Client: The target is translationally-controlled tumor protein, with this sequence: MIIYRDLISHDELFSDIYKIREIADGLCLEVEGKMVSRTEGAIDDSLIGGNASAEGPEGEGTESTVVTGVDIVMNHHLQETSFTKEAYKKYIKDYMKSLKGKLEEQKPERVKPFMTGAAEQIKHILANFNNYQFFIGENMNPDGMVALLDYREDGVTPFMIFFKDGLEMEKC

The starting minibinder is: QLSYEEKYDRLELLFKAMKSREGRRLLRYLRKNRGNREKVERAFEIMEPDLEIFFEALRRRRLSQ

Co-folded model of the target and the binder:
Amino acid sequence: MIIYRDLISHDELFSDIYKIREIADGLCLEVEGKMVSRTEGAIDDSLIGGNASAEGPEGEGTESTVVTGVDIVMNHHLQETSFTKEAYKKYIKDYMKSLKGKLEEQKPERVKPFMTGAAEQIKHILANFNNYQFFIGENMNPDGMVALLDYREDGVTPFMIFFKDGLEMEKC
Amino acid sequence: QLSYEEKYDRLELLFKAMKSREGRRLLRYLRKNRGNREKVERAFEIMEPDLEIFFEALRRRRLSQ
């Protein structure tokens, strides 16, 4: 089993149990997930029938509820964050500089392709900015990678986008 | 077995129950495609395992109350 960790924060981001493909000429990994449902806690009574009170249920006289979400996010405890476009521009500039420094030390031949590819990918991200949700690792390290969540054309199959050069692989 | 309208209604209920950005995005997709039988039935097929878990949990709550 291969764990993909954030090179900067060392948080676990995903593993090799998903369908992974390279995109953007190898700059990014696209990781396909699925929606999953798990029972925990109480089910909100307002979901039962069309006559449920608009005042909402008083609480929960129950011990279980169904939580439905993206498997990658739930399995690896990824934390949602939000950005204005301006905040993302500042974040990504600093992040790319940090990765460049890491690459200069560890894989200097990757520096030029990474910087060239990153500019094009960032342009694409900004052009589609309102389509994405943004996630960071479990420990919420602000210097780490912000992964993107989007959906396939079927509207219900989620996938996430990660910068390949910002990942370190751990064989377990 | 399930009609188109029943499939649509079950998807809508599940996505509303998520109470998350993911759920709201899924709801927008579903509502945008109301009347597109192919897309709605495809989404139902993909989400069927989740729908089974969700509706079984609702059924059990009603029986236990």

Consultant: All structures and binding outcomes discussed here are computed, not measured.

Client: The first candidate is R25→K/Y29→F. Binder R25 touches the target's N131, D150 and Y151, while binder Y29 rests on target D154 and G155, hydrogen-bonding to the D154 backbone. What happens?

Consultant: The pair is predicted to strengthen binding greatly and becomes the running best. K25 keeps arginine's hydrogen bond to the N131 backbone, salt bridge to D150 and packing against Y151. F29 keeps the ring contacts but loses the hydrogen bond. These contacts don't explain the gain, and neither mutation can be credited alone.

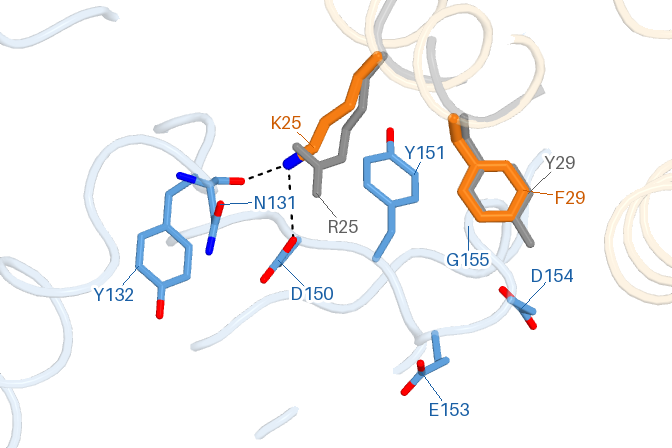
R25→K/Y29→F near target N131, D150, Y151 and D154, with old side chains gray, new ones orange and target residues blue. Throughout, dashed lines are the polar contacts of just the one model drawn; the discussion ignores those that don't recur across predictions.

Client: What about I53→F, where the binder's third helix meets target S37 and V66?

Consultant: It is predicted to weaken binding, so I53 stays. The ring keeps both contacts and adds target R38, but its bulk may fit less comfortably.

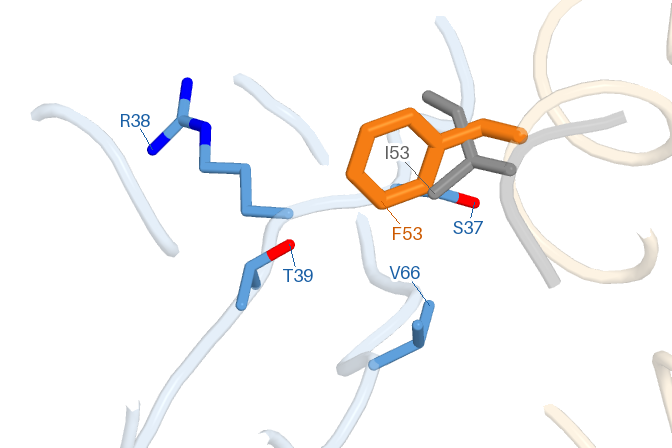
I53→F beside target S37, R38 and V66.

Client: On the same helix, I46 lies against target D154 and V156. How does I46→V fare?

Consultant: Binding is predicted to weaken, and I46 is retained. Valine reaches only V156, suggesting that isoleucine's extra carbon provides useful packing against this target loop.

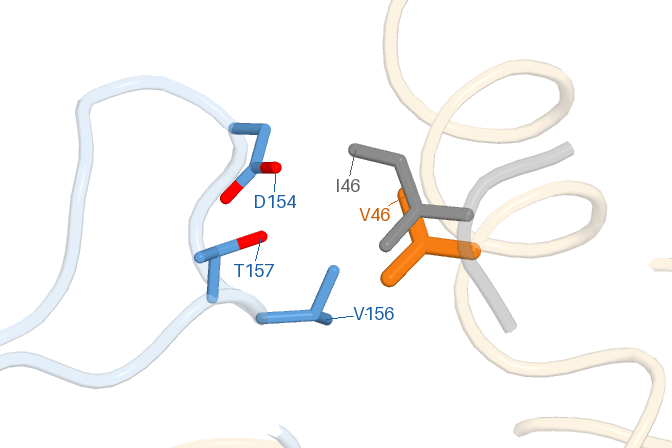
I46→V beside target D154 and V156.

Client: E22, in the binder's second helix, touches target Q133 and sits near target E80. What does E22→T do?

Consultant: This mutation is predicted to strengthen binding and joins the running best. Threonine hydrogen-bonds to Q133, and removing a negative charge probably relieves repulsion from E80.

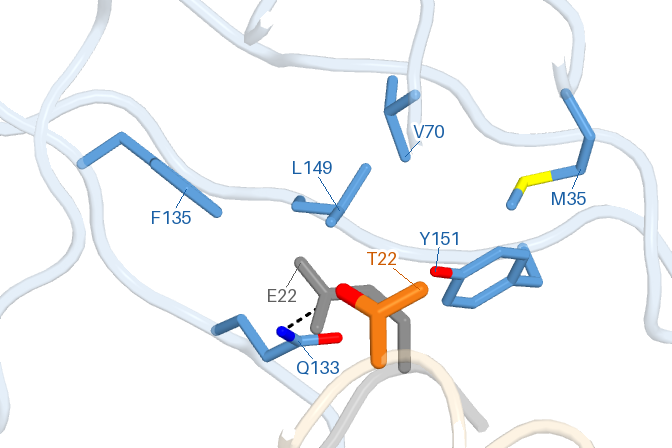
E22→T near target V70, Q133 and Y151.

Client: Binder D50, in the third helix, sits against target M35, V36 and S37, hydrogen-bonding to the serine's backbone and side chain. And D50→L?

Consultant: Leucine is predicted to weaken binding and is dropped. It touches the same three residues, with a hydrogen bond from its backbone to S37. Its greasy side chain may not make up for aspartate's lost polar contacts.

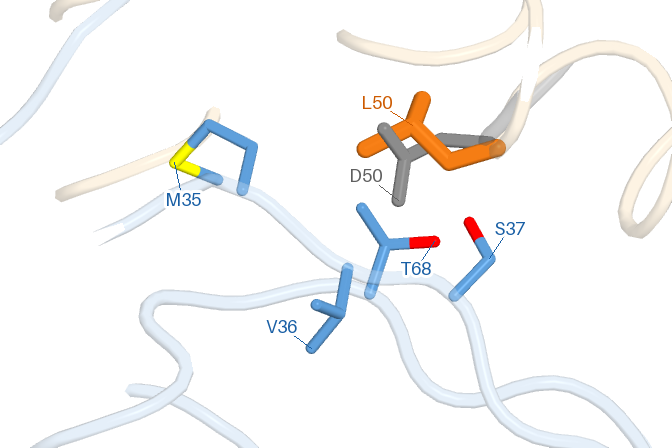
D50→L beside target M35, V36 and S37.

Client: In the binder's second helix, R21 forms a salt bridge with target E80 and touches target Q133. Does R21→K matter?

Consultant: Predicted binding is about the same, so R21 remains. Lysine touches both residues without the salt bridge, hinting that the bridge contributes little.

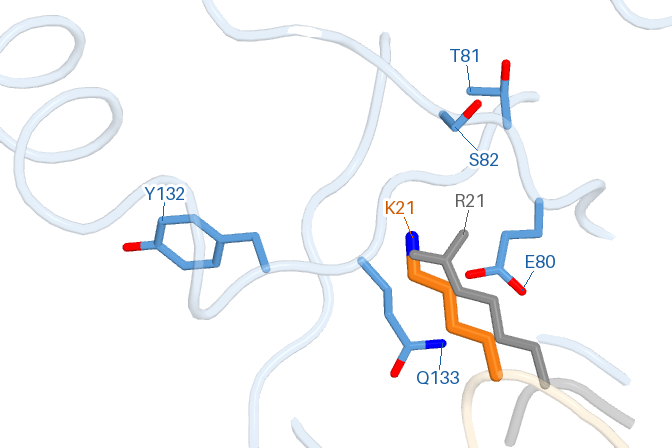
R21→K beside target E80 and Q133.

Client: Next is L13→M/I53→F. Binder L13, in the first helix, has no stable target contact, while I53 meets target S37 and V66.

Consultant: Together they are predicted to leave binding essentially unchanged, and neither is kept. M13 makes no lasting contact, and F53 again adds target R38. The running best has changed since I53→F appeared alone, so the milder outcome can't be assigned to methionine.

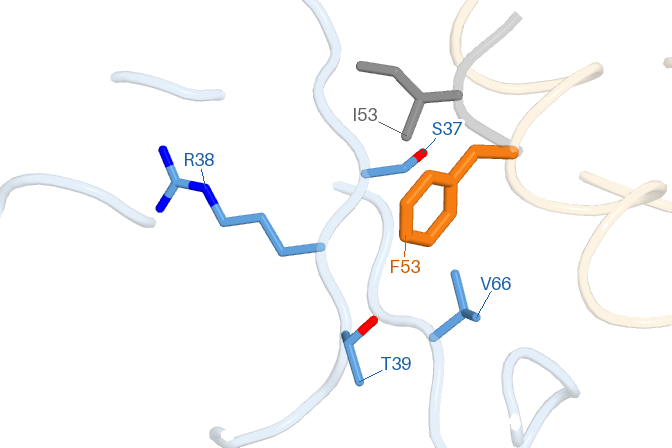
I53→F near target S37, R38 and V66.

Client: Consider I46→Y/D50→I. Binder I46 touches target D154 and V156, and D50 lies along target M35 to S37, hydrogen-bonding to the serine.

Consultant: That candidate is predicted to weaken binding sharply and is discarded. Y46 touches M35 and V156 and hydrogen-bonds to the M35 backbone, while I50 keeps the packing but no bond to S37. Binder M47 and I53 also lose target V156 and V66, respectively. The helix may be displaced, by either mutation or both.

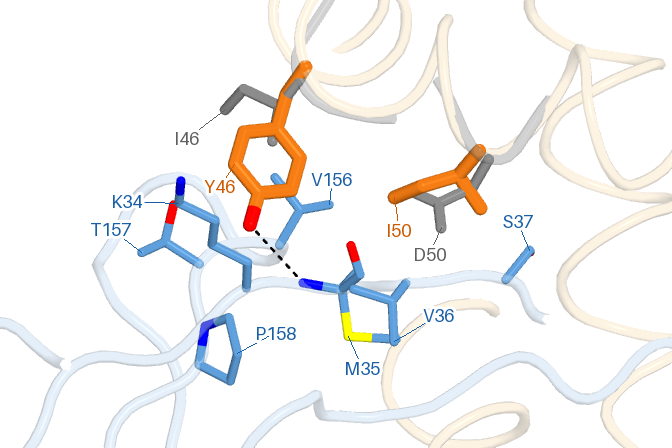
I46→Y/D50→I near target M35, S37 and V156.

Client: L14, in the binder's first helix, only grazes target T68. What follows from L14→N?

Consultant: The change is predicted to weaken binding, so L14 stays. Asparagine hydrogen-bonds to T68, and other contacts shift. One bond may not repay the cost of taking an amide out of water.

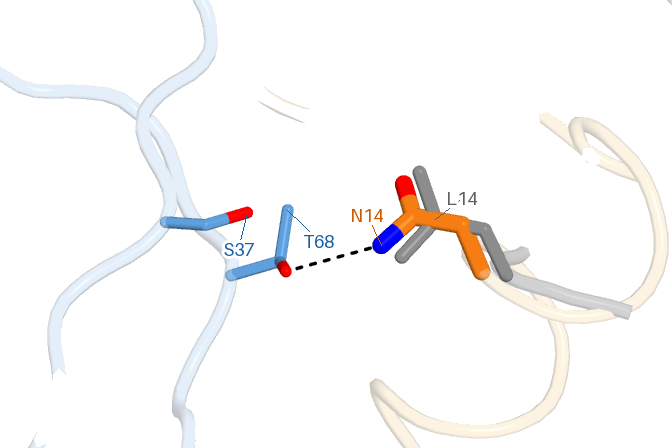
L14→N beside target S37 and T68.

Client: How about D50→P, replacing the aspartate that contacts target M35 and V36 and hydrogen-bonds to target S37?

Consultant: Proline is predicted to strengthen binding and enters the running best. It fits against all three residues, and its backbone hydrogen-bonds to S37. Binder L14 and R61 gain contacts with target T68 and T62, respectively, while binder I53 loses target V66. Leucine at position 50 makes the same local contacts, so proline's compact ring or its effect on helix shape may be the difference.

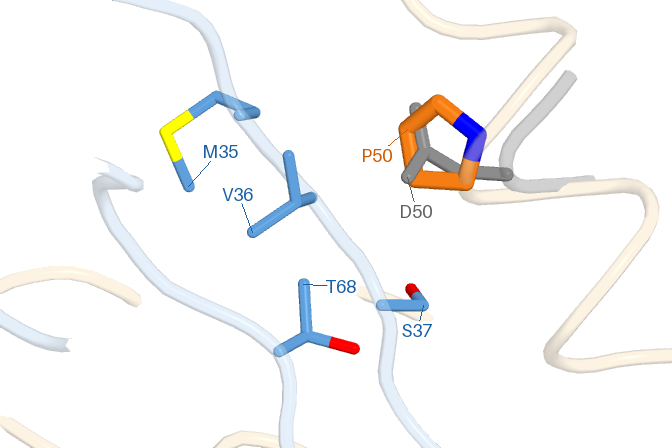
D50→P beside target M35, V36 and S37.

Client: Binder T22 hydrogen-bonds to target Q133. What comes of T22→L?

Consultant: It is predicted to weaken binding, leaving T22 in place. Leucine trades that bond for contact with target V70. Both side chains are neutral, so small size or hydrogen bonding seems to matter beyond simply removing glutamate's charge.

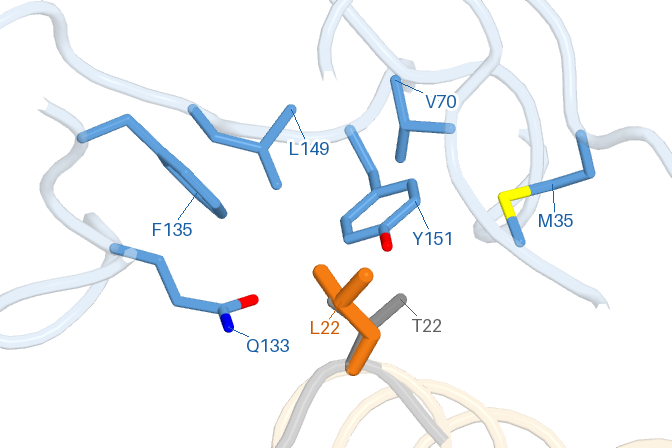
T22→L near target V70 and Q133.

Client: And P50→I/R62→I? Binder P50 lies along target M35 to S37, while binder R62 has no persistent target contact.

Consultant: Binding is predicted to weaken greatly, and neither mutation carries forward. I50 keeps the packing but loses the backbone bond to S37, and I62 finds no partner. Both candidates containing I50 lack that bond and fare badly, which casts suspicion on isoleucine without isolating it.

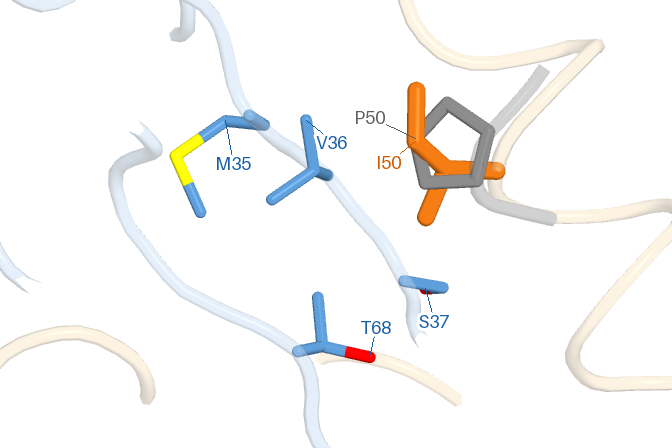
P50→I beside target M35, V36 and S37.

Client: Binder L14 now rests against target T68. What does L14→Q give?

Consultant: Glutamine is predicted to weaken binding and is set aside, despite hydrogen bonds to target S37 and T68. Taken with asparagine, this suggests that nonpolar packing suits the position better than an amide does.

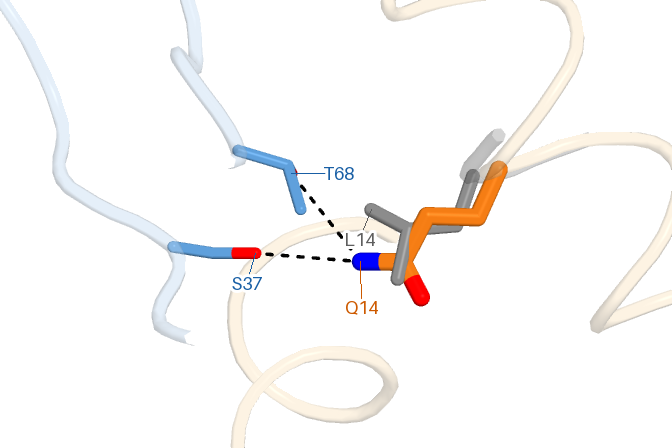
L14→Q beside target S37 and T68.

Client: One turn along the binder's helix, M18 also touches target T68. What about M18→H?

Consultant: This is predicted to weaken binding severely, so M18 stays. Histidine touches target T68 and G69 and hydrogen-bonds to the T68 backbone. A rigid, polar ring probably conforms to this strand less well than flexible methionine.

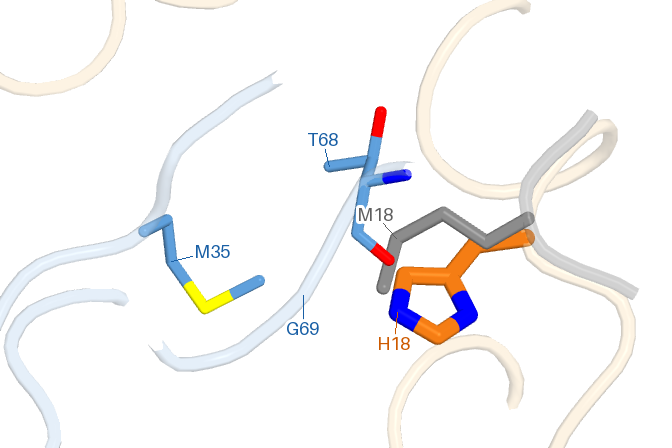
M18→H near target M35, T68 and G69.

Client: Q65, at the binder's tip, just brushes target T62. How does Q65→I do?

Consultant: No real change in binding is predicted, and Q65 remains. Isoleucine has no stable target contact. The salt bridge between binder K25 and target D150 also disappears, so it may be dispensable.

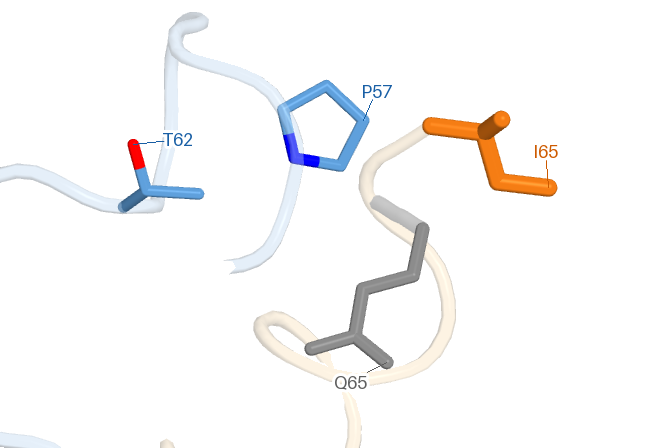
Q65→I near target P57 and T62.

Client: Take R61→A/R62→E, late in the binder's third helix. R61 touches target T62 and E63, while R62 has no regular partner.

Consultant: Predicted binding holds about level, and both arginines stay. Neither new residue keeps contact with the target, suggesting that this edge of the interface contributes little.

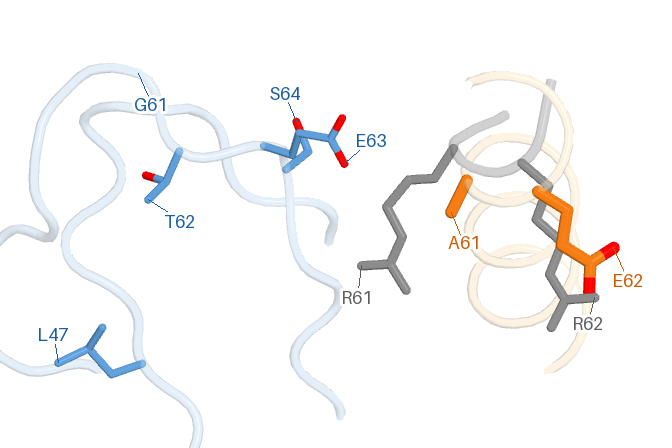
R61→A/R62→E near target T62 and E63.

Client: What of R21→P, at the binder arginine that pairs with target E80 and touches target Q133?

Consultant: It is predicted to leave binding much as it is, so the running best stands. Proline touches only E80. As with lysine, losing the salt bridge appears to cost little.

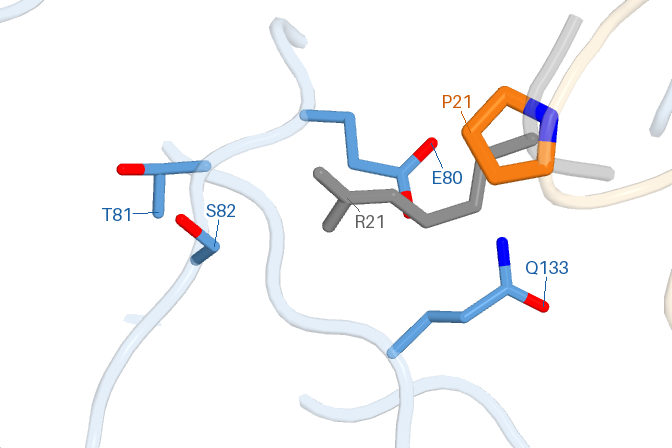
R21→P beside target E80 and Q133.

Client: Which design is best overall?

Consultant: The one carrying E22→T/R25→K/Y29→F/D50→P, a combination predicted to strengthen binding greatly over the start. Its sequence is: QLSYEEKYDRLELLFKAMKSRTGRKLLRFLRKNRGNREKVERAFEIMEPPLEIFFEALRRRRLSQ

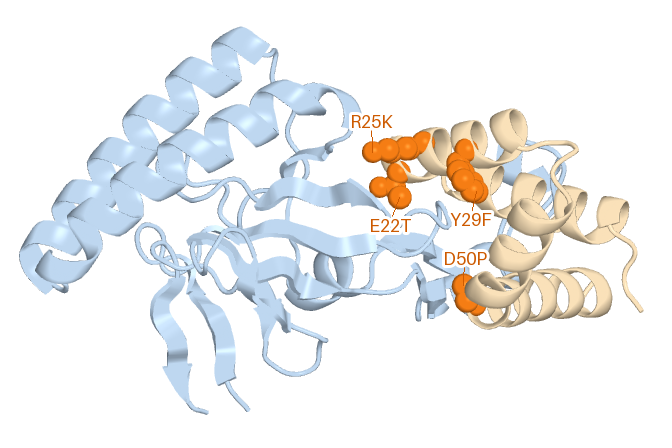
The final complex, with the target pale blue, the binder pale orange and the mutated side chains as orange spheres.

Client: So what does this target want from a binder?

Consultant: The predictions favor mostly nonpolar packing with a few well-placed hydrogen bonds. On the first helix, that means L14 and M18 against target T68. On the second, it means small, neutral T22 bonding to target Q133, plus the K25 and F29 pair along target D150, Y151, D154 and G155. Binder L26, A43, I46 and M47 gather around target V156, though only I46 is varied here. On the third helix, P50 is favored against the target strand from M35 to S37, with isoleucine at position 53. Binder positions 21, 61, 62 and 65 look tolerant.

The predictions disfavor amides at binder position 14, histidine at 18, glutamate or leucine at 22, a shorter side chain at 46, and leucine or possibly isoleucine at 50. Above all, they caution against trading a well-fitting nonpolar side chain for an extra hydrogen bond.